Redesigning a three-helix minibinder against the protease Prp, one variant at a time

The target is Prp, the ribosomal processing cysteine protease from Tissierellia, shown here as a sequence that may be a single domain of it.

Target sequence: MTDIYIFKKKDLYYGFEMDGHADFSKENDILCASLSILSMNTPNSIEKICSIDSKDLNLEVRDGYLKMMIDIEKFDETKIRDIQTIIKTFEVGIISLKEVYNKYIEIYYKEV

Starting binder sequence: GGGGDDDDDDEEFEEKLETFVENAERALRLLRELEKAEEDGDDEDEIEELREEASEAAAAFALSVTAALLVIAKSGDEDFLREFLRAYRAILFQ

Every structure and every verdict on binding below comes from computation, and nothing has been tested at the bench.

1. The first variant carried E38R, on the binder's helix 1. Glu38 had no steady contact with the target. With arginine there, the design was a better predicted binder, so E38R joined the baseline. The model showed Arg38 hydrogen-bonded to the target's Ser51, in a loop. A likely reason is that the long, polar arginine side chain could reach a partner that glutamate had not engaged.

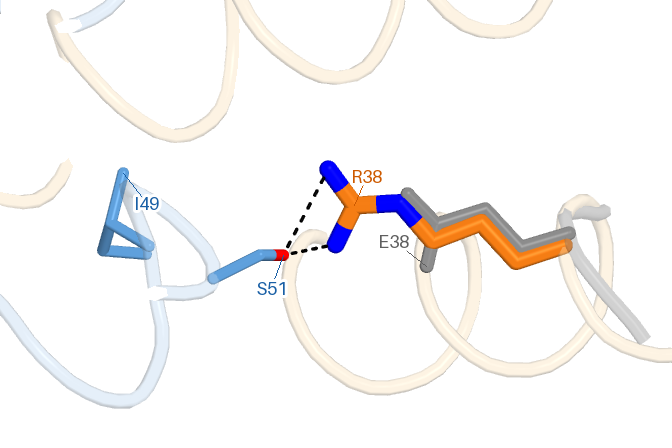
Close-up of E38R, with the old binder laid onto the new pose: old side chain gray, new one orange, target residues Ile49 and Ser51 blue. These views use one predicted model apiece and draw its polar contacts as dashes; only those that persist from model to model count as bonds in the text.

2. Next came I72V + D77P. Ile72, on helix 2, packed against the target's Ile30, while Asp77, in the loop leading to helix 3, only brushed that same residue. The pair was a far poorer predicted binder, and the baseline stayed put. Neither new residue could be placed with confidence against the target, so there were no new contacts to interpret. Proline is rigid and may have disturbed the loop, but valine is also smaller than isoleucine, and this variant cannot separate the two.

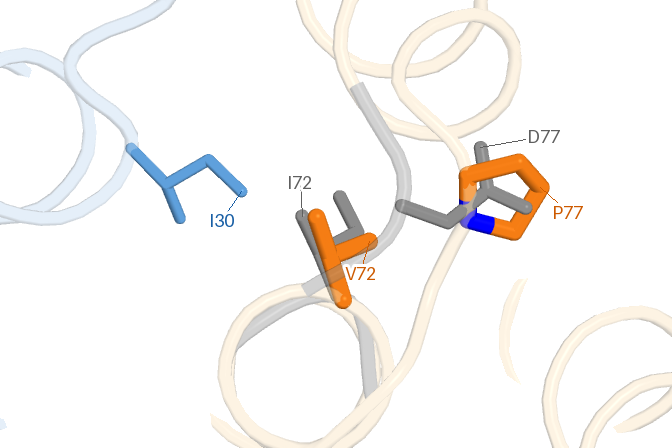
Close-up of I72V + D77P, with target residue Ile30.

3. The third variant was L31S. Leu31, on helix 1, packed against the target's Lys48 and Ile49. The replacement made a poorer predicted binder and was not kept. Ser31 used its side chain to hydrogen-bond to the backbone of Lys48, but the packing was gone. Presumably one small polar contact did not repay the loss of a bulky greasy side chain beside Ile49.

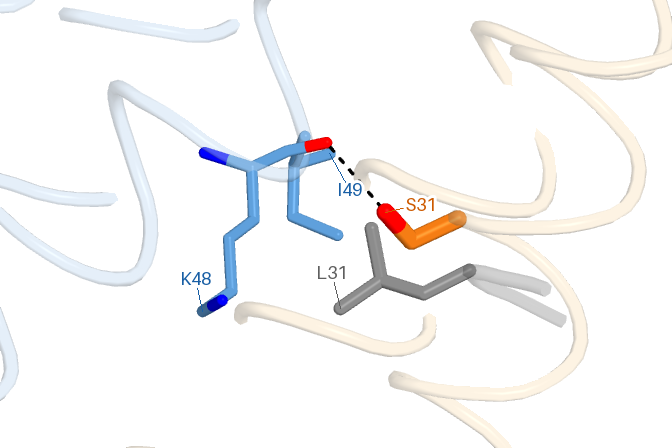
Close-up of L31S, with target residues Lys48 and Ile49.

4. A59S changed helix 2 by a single oxygen atom. Ala59 grazed the target's Thr85 and Thr89. This variant turned out to be a far poorer predicted binder, and the baseline was unchanged. Ser59 grazed the same two threonines just as lightly, so the contacts do not explain the size of the drop. The added polarity in a tight spot may have mattered, though that is only a guess.

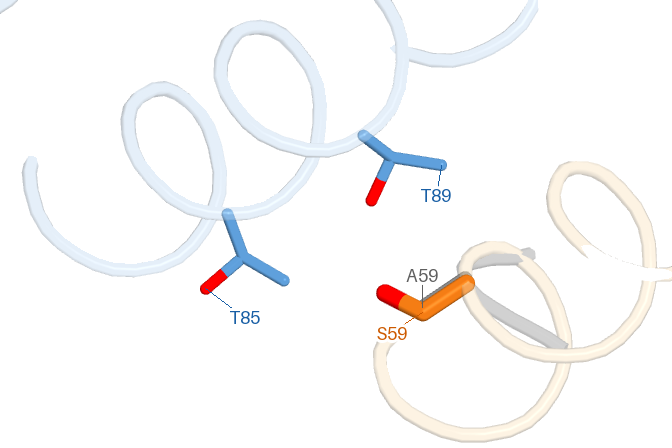
Close-up of A59S, with target residues Thr85 and Thr89.

5. V65I added one carbon on helix 2, where Val65 lightly touched the target's Ile37 and Leu38. It was a better predicted binder, and the baseline took it on. Ile65 now packed firmly against Ile37, while the binder's Phe61 lost its packing on the target's Asn41. The likeliest explanation is that the slightly larger side chain filled space beside Ile37 more fully.

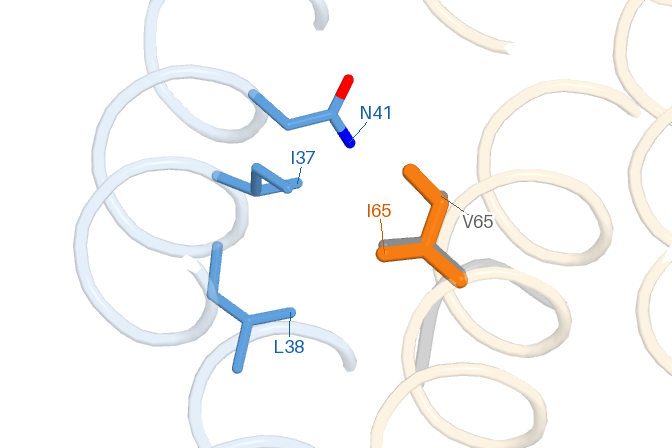
Close-up of V65I, with target residues Ile37, Leu38 and Asn41.

6. F61L + A73G altered helix 2 in two places. Phe61 now had only a light touch on the target's Asn41; Ala73 packed against Val100 and Tyr101. Together the replacements gave a far poorer predicted binder, and neither was kept. Leu61 had no steady contact, and Gly73 merely skimmed Ile30, Val100 and Tyr101. Packing by Ala54 on Ile49 and by Ala62 on Thr89 disappeared too. Glycine, with no side chain, tends to loosen a helix, which may have contributed, but the two edits were not tested apart.

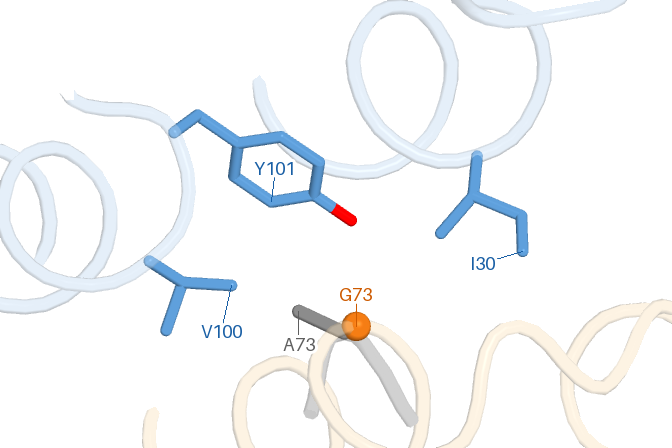
Close-up of A73G, with target residues Ile30, Val100 and Tyr101.

7. A73Y returned to the same helix 2 position, this time alone and with a large side chain. The starting point was again Ala73 packed on the target's Val100 and Tyr101. The outcome was a far poorer predicted binder, so alanine remained. No trustworthy placement emerged for Tyr73. A bulky ring probably had too little room where alanine had fitted closely.

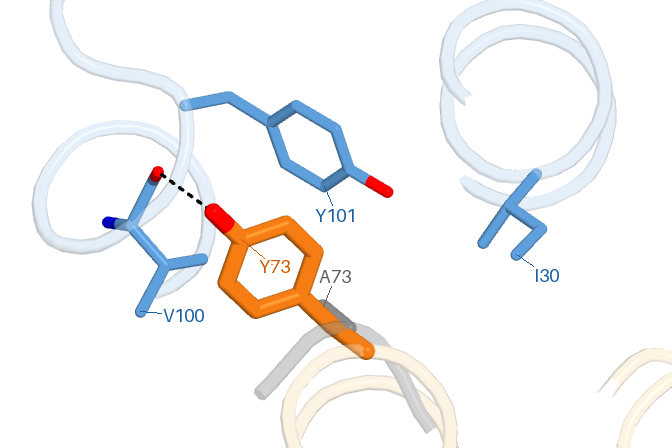
Close-up of A73Y, with target residues Ile30, Val100 and Tyr101.

8. I72L swapped one greasy residue for another of equal size on helix 2, where Ile72 packed on the target's Ile30. Even so, it was a far poorer predicted binder, and the baseline held. Leu72 only grazed Ile30. Elsewhere, Ala54 lost its packing on Ile49, Lys74 on Val100 and Glu78 on Ile30. Since size and greasiness were matched, the shape of the side chain, branched at a different carbon, is the probable cause.

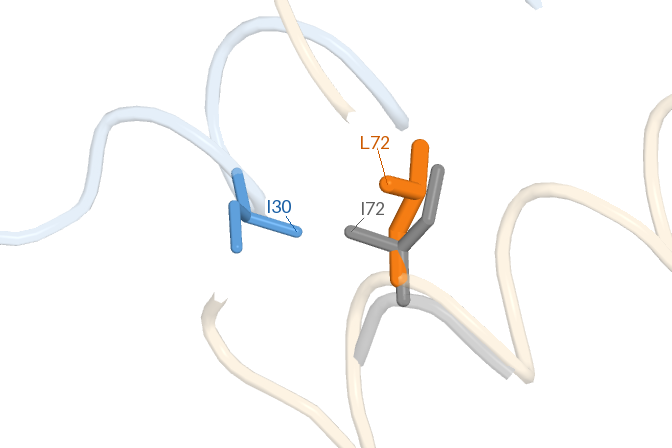
Close-up of I72L, with target residue Ile30.

9. A58L + L81Y enlarged two side chains on different helices. Ala58, on helix 2, packed against the target's Ile49; Leu81, on helix 3, packed against Ile30 and Ala33. This variant was a far poorer predicted binder and was dropped. Neither Leu58 nor Tyr81 settled into a reliable position. Crowding is a reasonable suspicion, but which residue caused it, or whether both did, remains open.

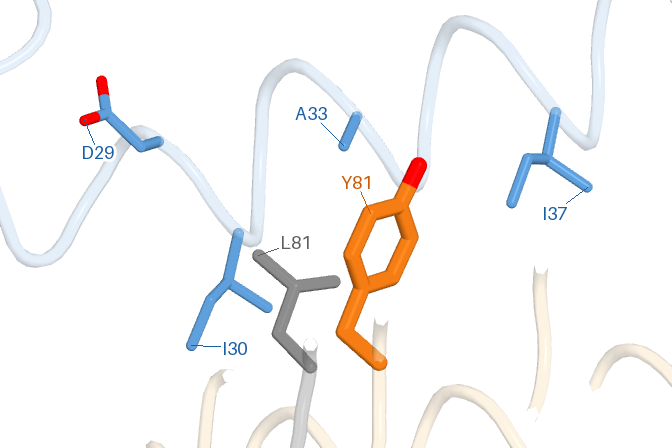
Close-up of L81Y, with target residues Asp29, Ile30, Ala33 and Ile37.

10. D77E + E78V worked at the start of helix 3 and the loop before it. Asp77 brushed the target's Ile30. Glu78 packed on Ile30 but also sat near Asp29, which carries the same negative charge. The result was level with the baseline as a predicted binder, and the baseline was left as it was. Glu77 and Val78 both touched Ile30 only lightly, and Arg51 lost its packing on Thr78. Relief from the like charges may have been offset by the weaker packing.

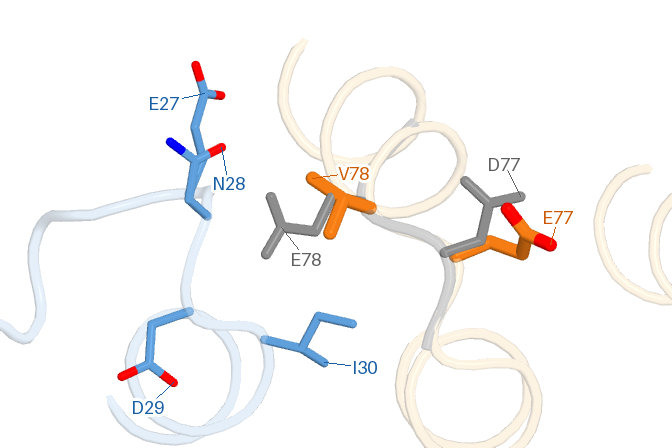
Close-up of D77E + E78V, with target residues Glu27, Asn28, Asp29 and Ile30.

11. L63R put a positive charge in the middle of helix 2, where Leu63 packed on the target's Thr89 and Val92. The variant was a far poorer predicted binder, and leucine stayed. Arg63 barely reached Thr89. Glu48 gained a hydrogen bond to Thr78, but Ala54 lost its packing on Ile49, and Ala73 its packing on Val100. A charged side chain is a poor match for a greasy neighbor such as Val92, which probably accounts for much of the loss.

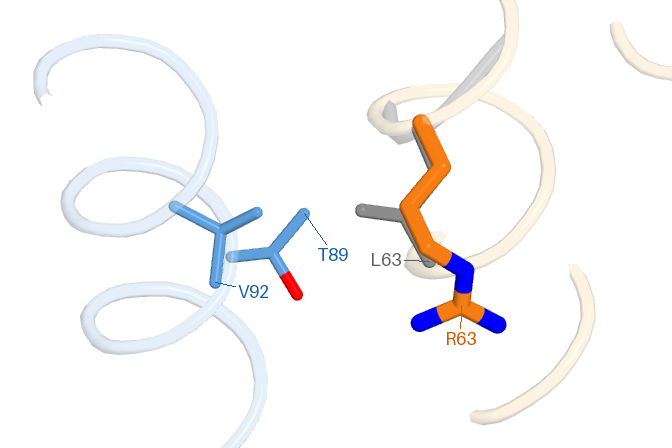
Close-up of L63R, with target residues Thr89 and Val92.

12. S55V + L92Q came next. Ser55, on helix 2, packed on the target's Asp82 and hydrogen-bonded to it; Leu92, near the end of helix 3, had no steady contact. The pair was a better predicted binder, and both replacements entered the baseline. Val55 packed on Ile49, Asp82 and Thr85, while Gln92 lightly touched Asn44. Wider greasy packing by valine may have outweighed the lost hydrogen bond, although the pair was never split.

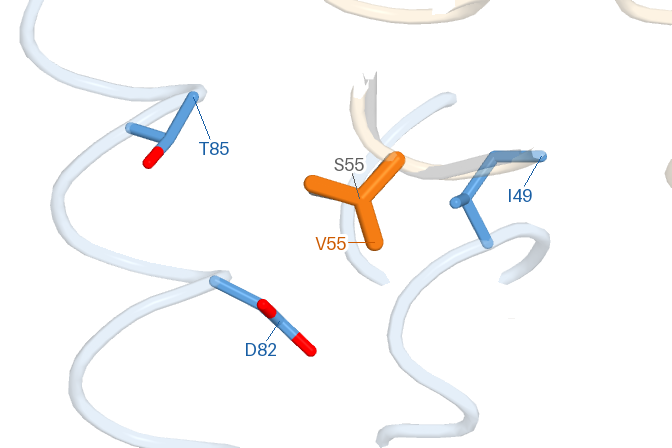
Close-up of S55V, with target residues Ile49, Asp82 and Thr85.

13. Y88F removed only a hydroxyl group, on helix 3. Tyr88 packed on the target's Ile37; the hydrogen bond it had made to Asn41 in the starting design was no longer present. As a predicted binder the variant matched the baseline, and tyrosine was retained. Phe88 kept the packing on Ile37. It seems the aromatic ring does the work here and the hydroxyl adds little.

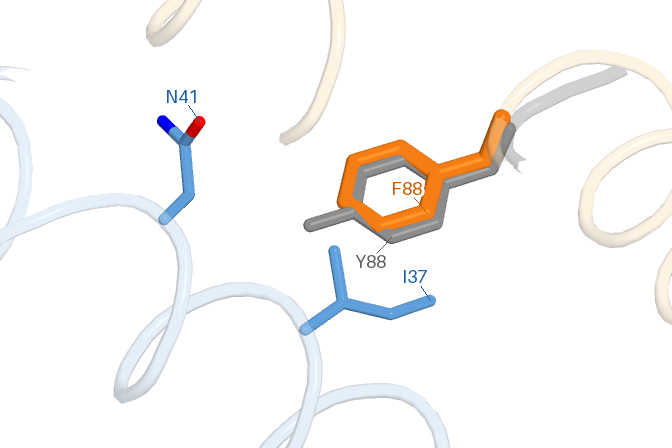
Close-up of Y88F, with target residues Ile37 and Asn41.

14. E35R reversed a charge on helix 1, at a position where Glu35 had no steady contact with the target. The variant was neither a better nor a poorer predicted binder, and glutamate stayed. Arg35 found no steady partner either, which fits the flat result.

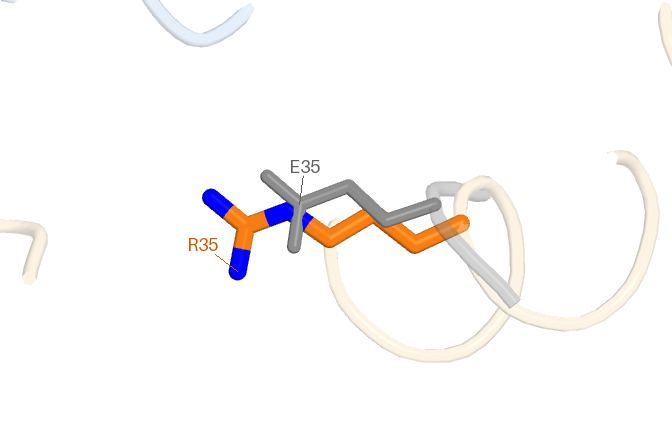
Close-up of E35R, with no target residue near enough to be drawn.

15. I72L was tried again on helix 2, now in a baseline that also held Val55 and Gln92. Ile72 still packed on the target's Ile30. Once more the replacement was a far poorer predicted binder, and isoleucine remained. Leu72 just grazed Ile30, while Ala58 lost its packing on Ile49 and Leu81 its packing on Ala33. The same mismatch of shape is the simplest reading.

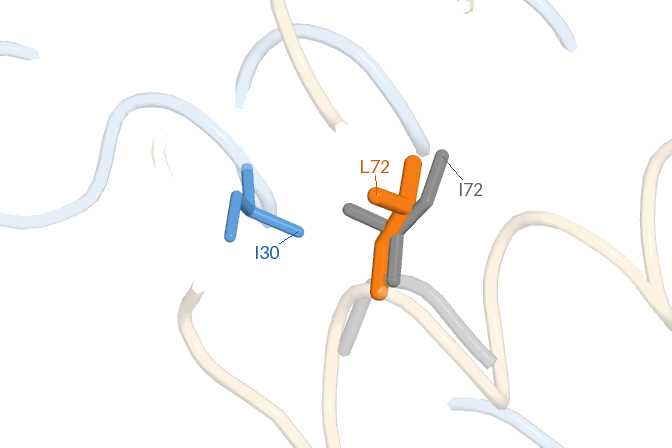
Close-up of I72L in the later baseline, with target residue Ile30.

16. Y88K replaced the helix 3 ring with a flexible, charged chain. Tyr88 had been packing on the target's Ile37. The variant was a poorer predicted binder, so it was set aside. Lys88 made only slight contact with Ile37, presumably because a charged chain suits a greasy partner less well than an aromatic ring.

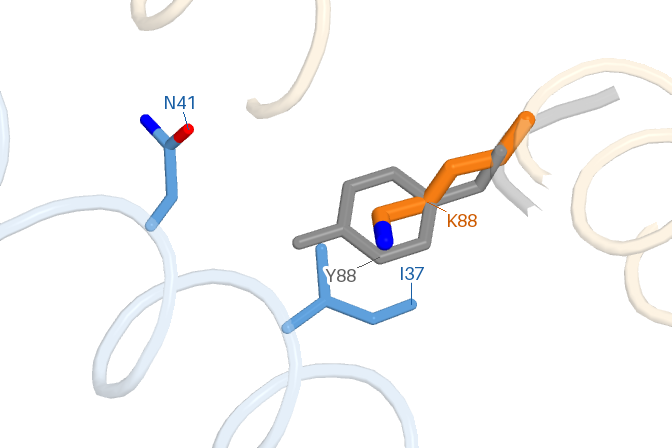
Close-up of Y88K, with target residues Ile37 and Asn41.

The best design overall was therefore the baseline left by variant 12, carrying E38R, V65I, S55V and L92Q. It was a far better predicted binder than the starting design.

Final binder sequence: GGGGDDDDDDEEFEEKLETFVENAERALRLLRELEKAREDGDDEDEIEELREEAVEAAAAFALSITAALLVIAKSGDEDFLREFLRAYRAIQFQ

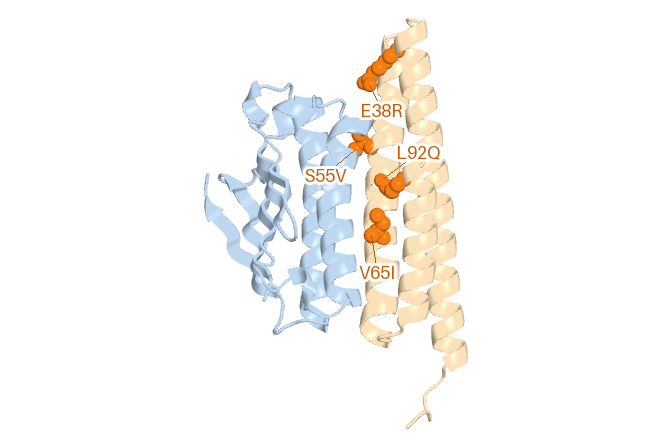
The whole final complex, with the target in pale blue, the binder in pale orange and the side chains that differ from the start as orange spheres.

What does this target want from a binder? The predictions favor a mostly greasy, closely fitted helix 2, supported by the other two helices. Position 72 calls for isoleucine against Ile30: leucine failed there twice, and valine fared no better, though it was tested only alongside a proline. Position 65 favors isoleucine beside Ile37, and position 63 a greasy leucine against Thr89 and Val92, not a charge. Alanine suits position 73, near Val100 and Tyr101; tyrosine was far poorer there, and glycine did badly in a pair. Position 59 also favors alanine over serine, for reasons the contacts leave unclear. Larger residues at 58 and 81 look risky, but they were only tried together. Valine at 55 looks promising, with credit shared with Gln92.

On helix 3, position 88 wants an aromatic ring over Ile37, with or without the hydroxyl. On helix 1, leucine at 31 suits Lys48 and Ile49 better than serine, and arginine at 38 can reach Ser51. Polar residues thus look most useful at the rim, where they can find a partner. What to avoid, on these predictions, is polarity or charge in place of greasy packing, and any change of size or shape where helix 2 already fits closely.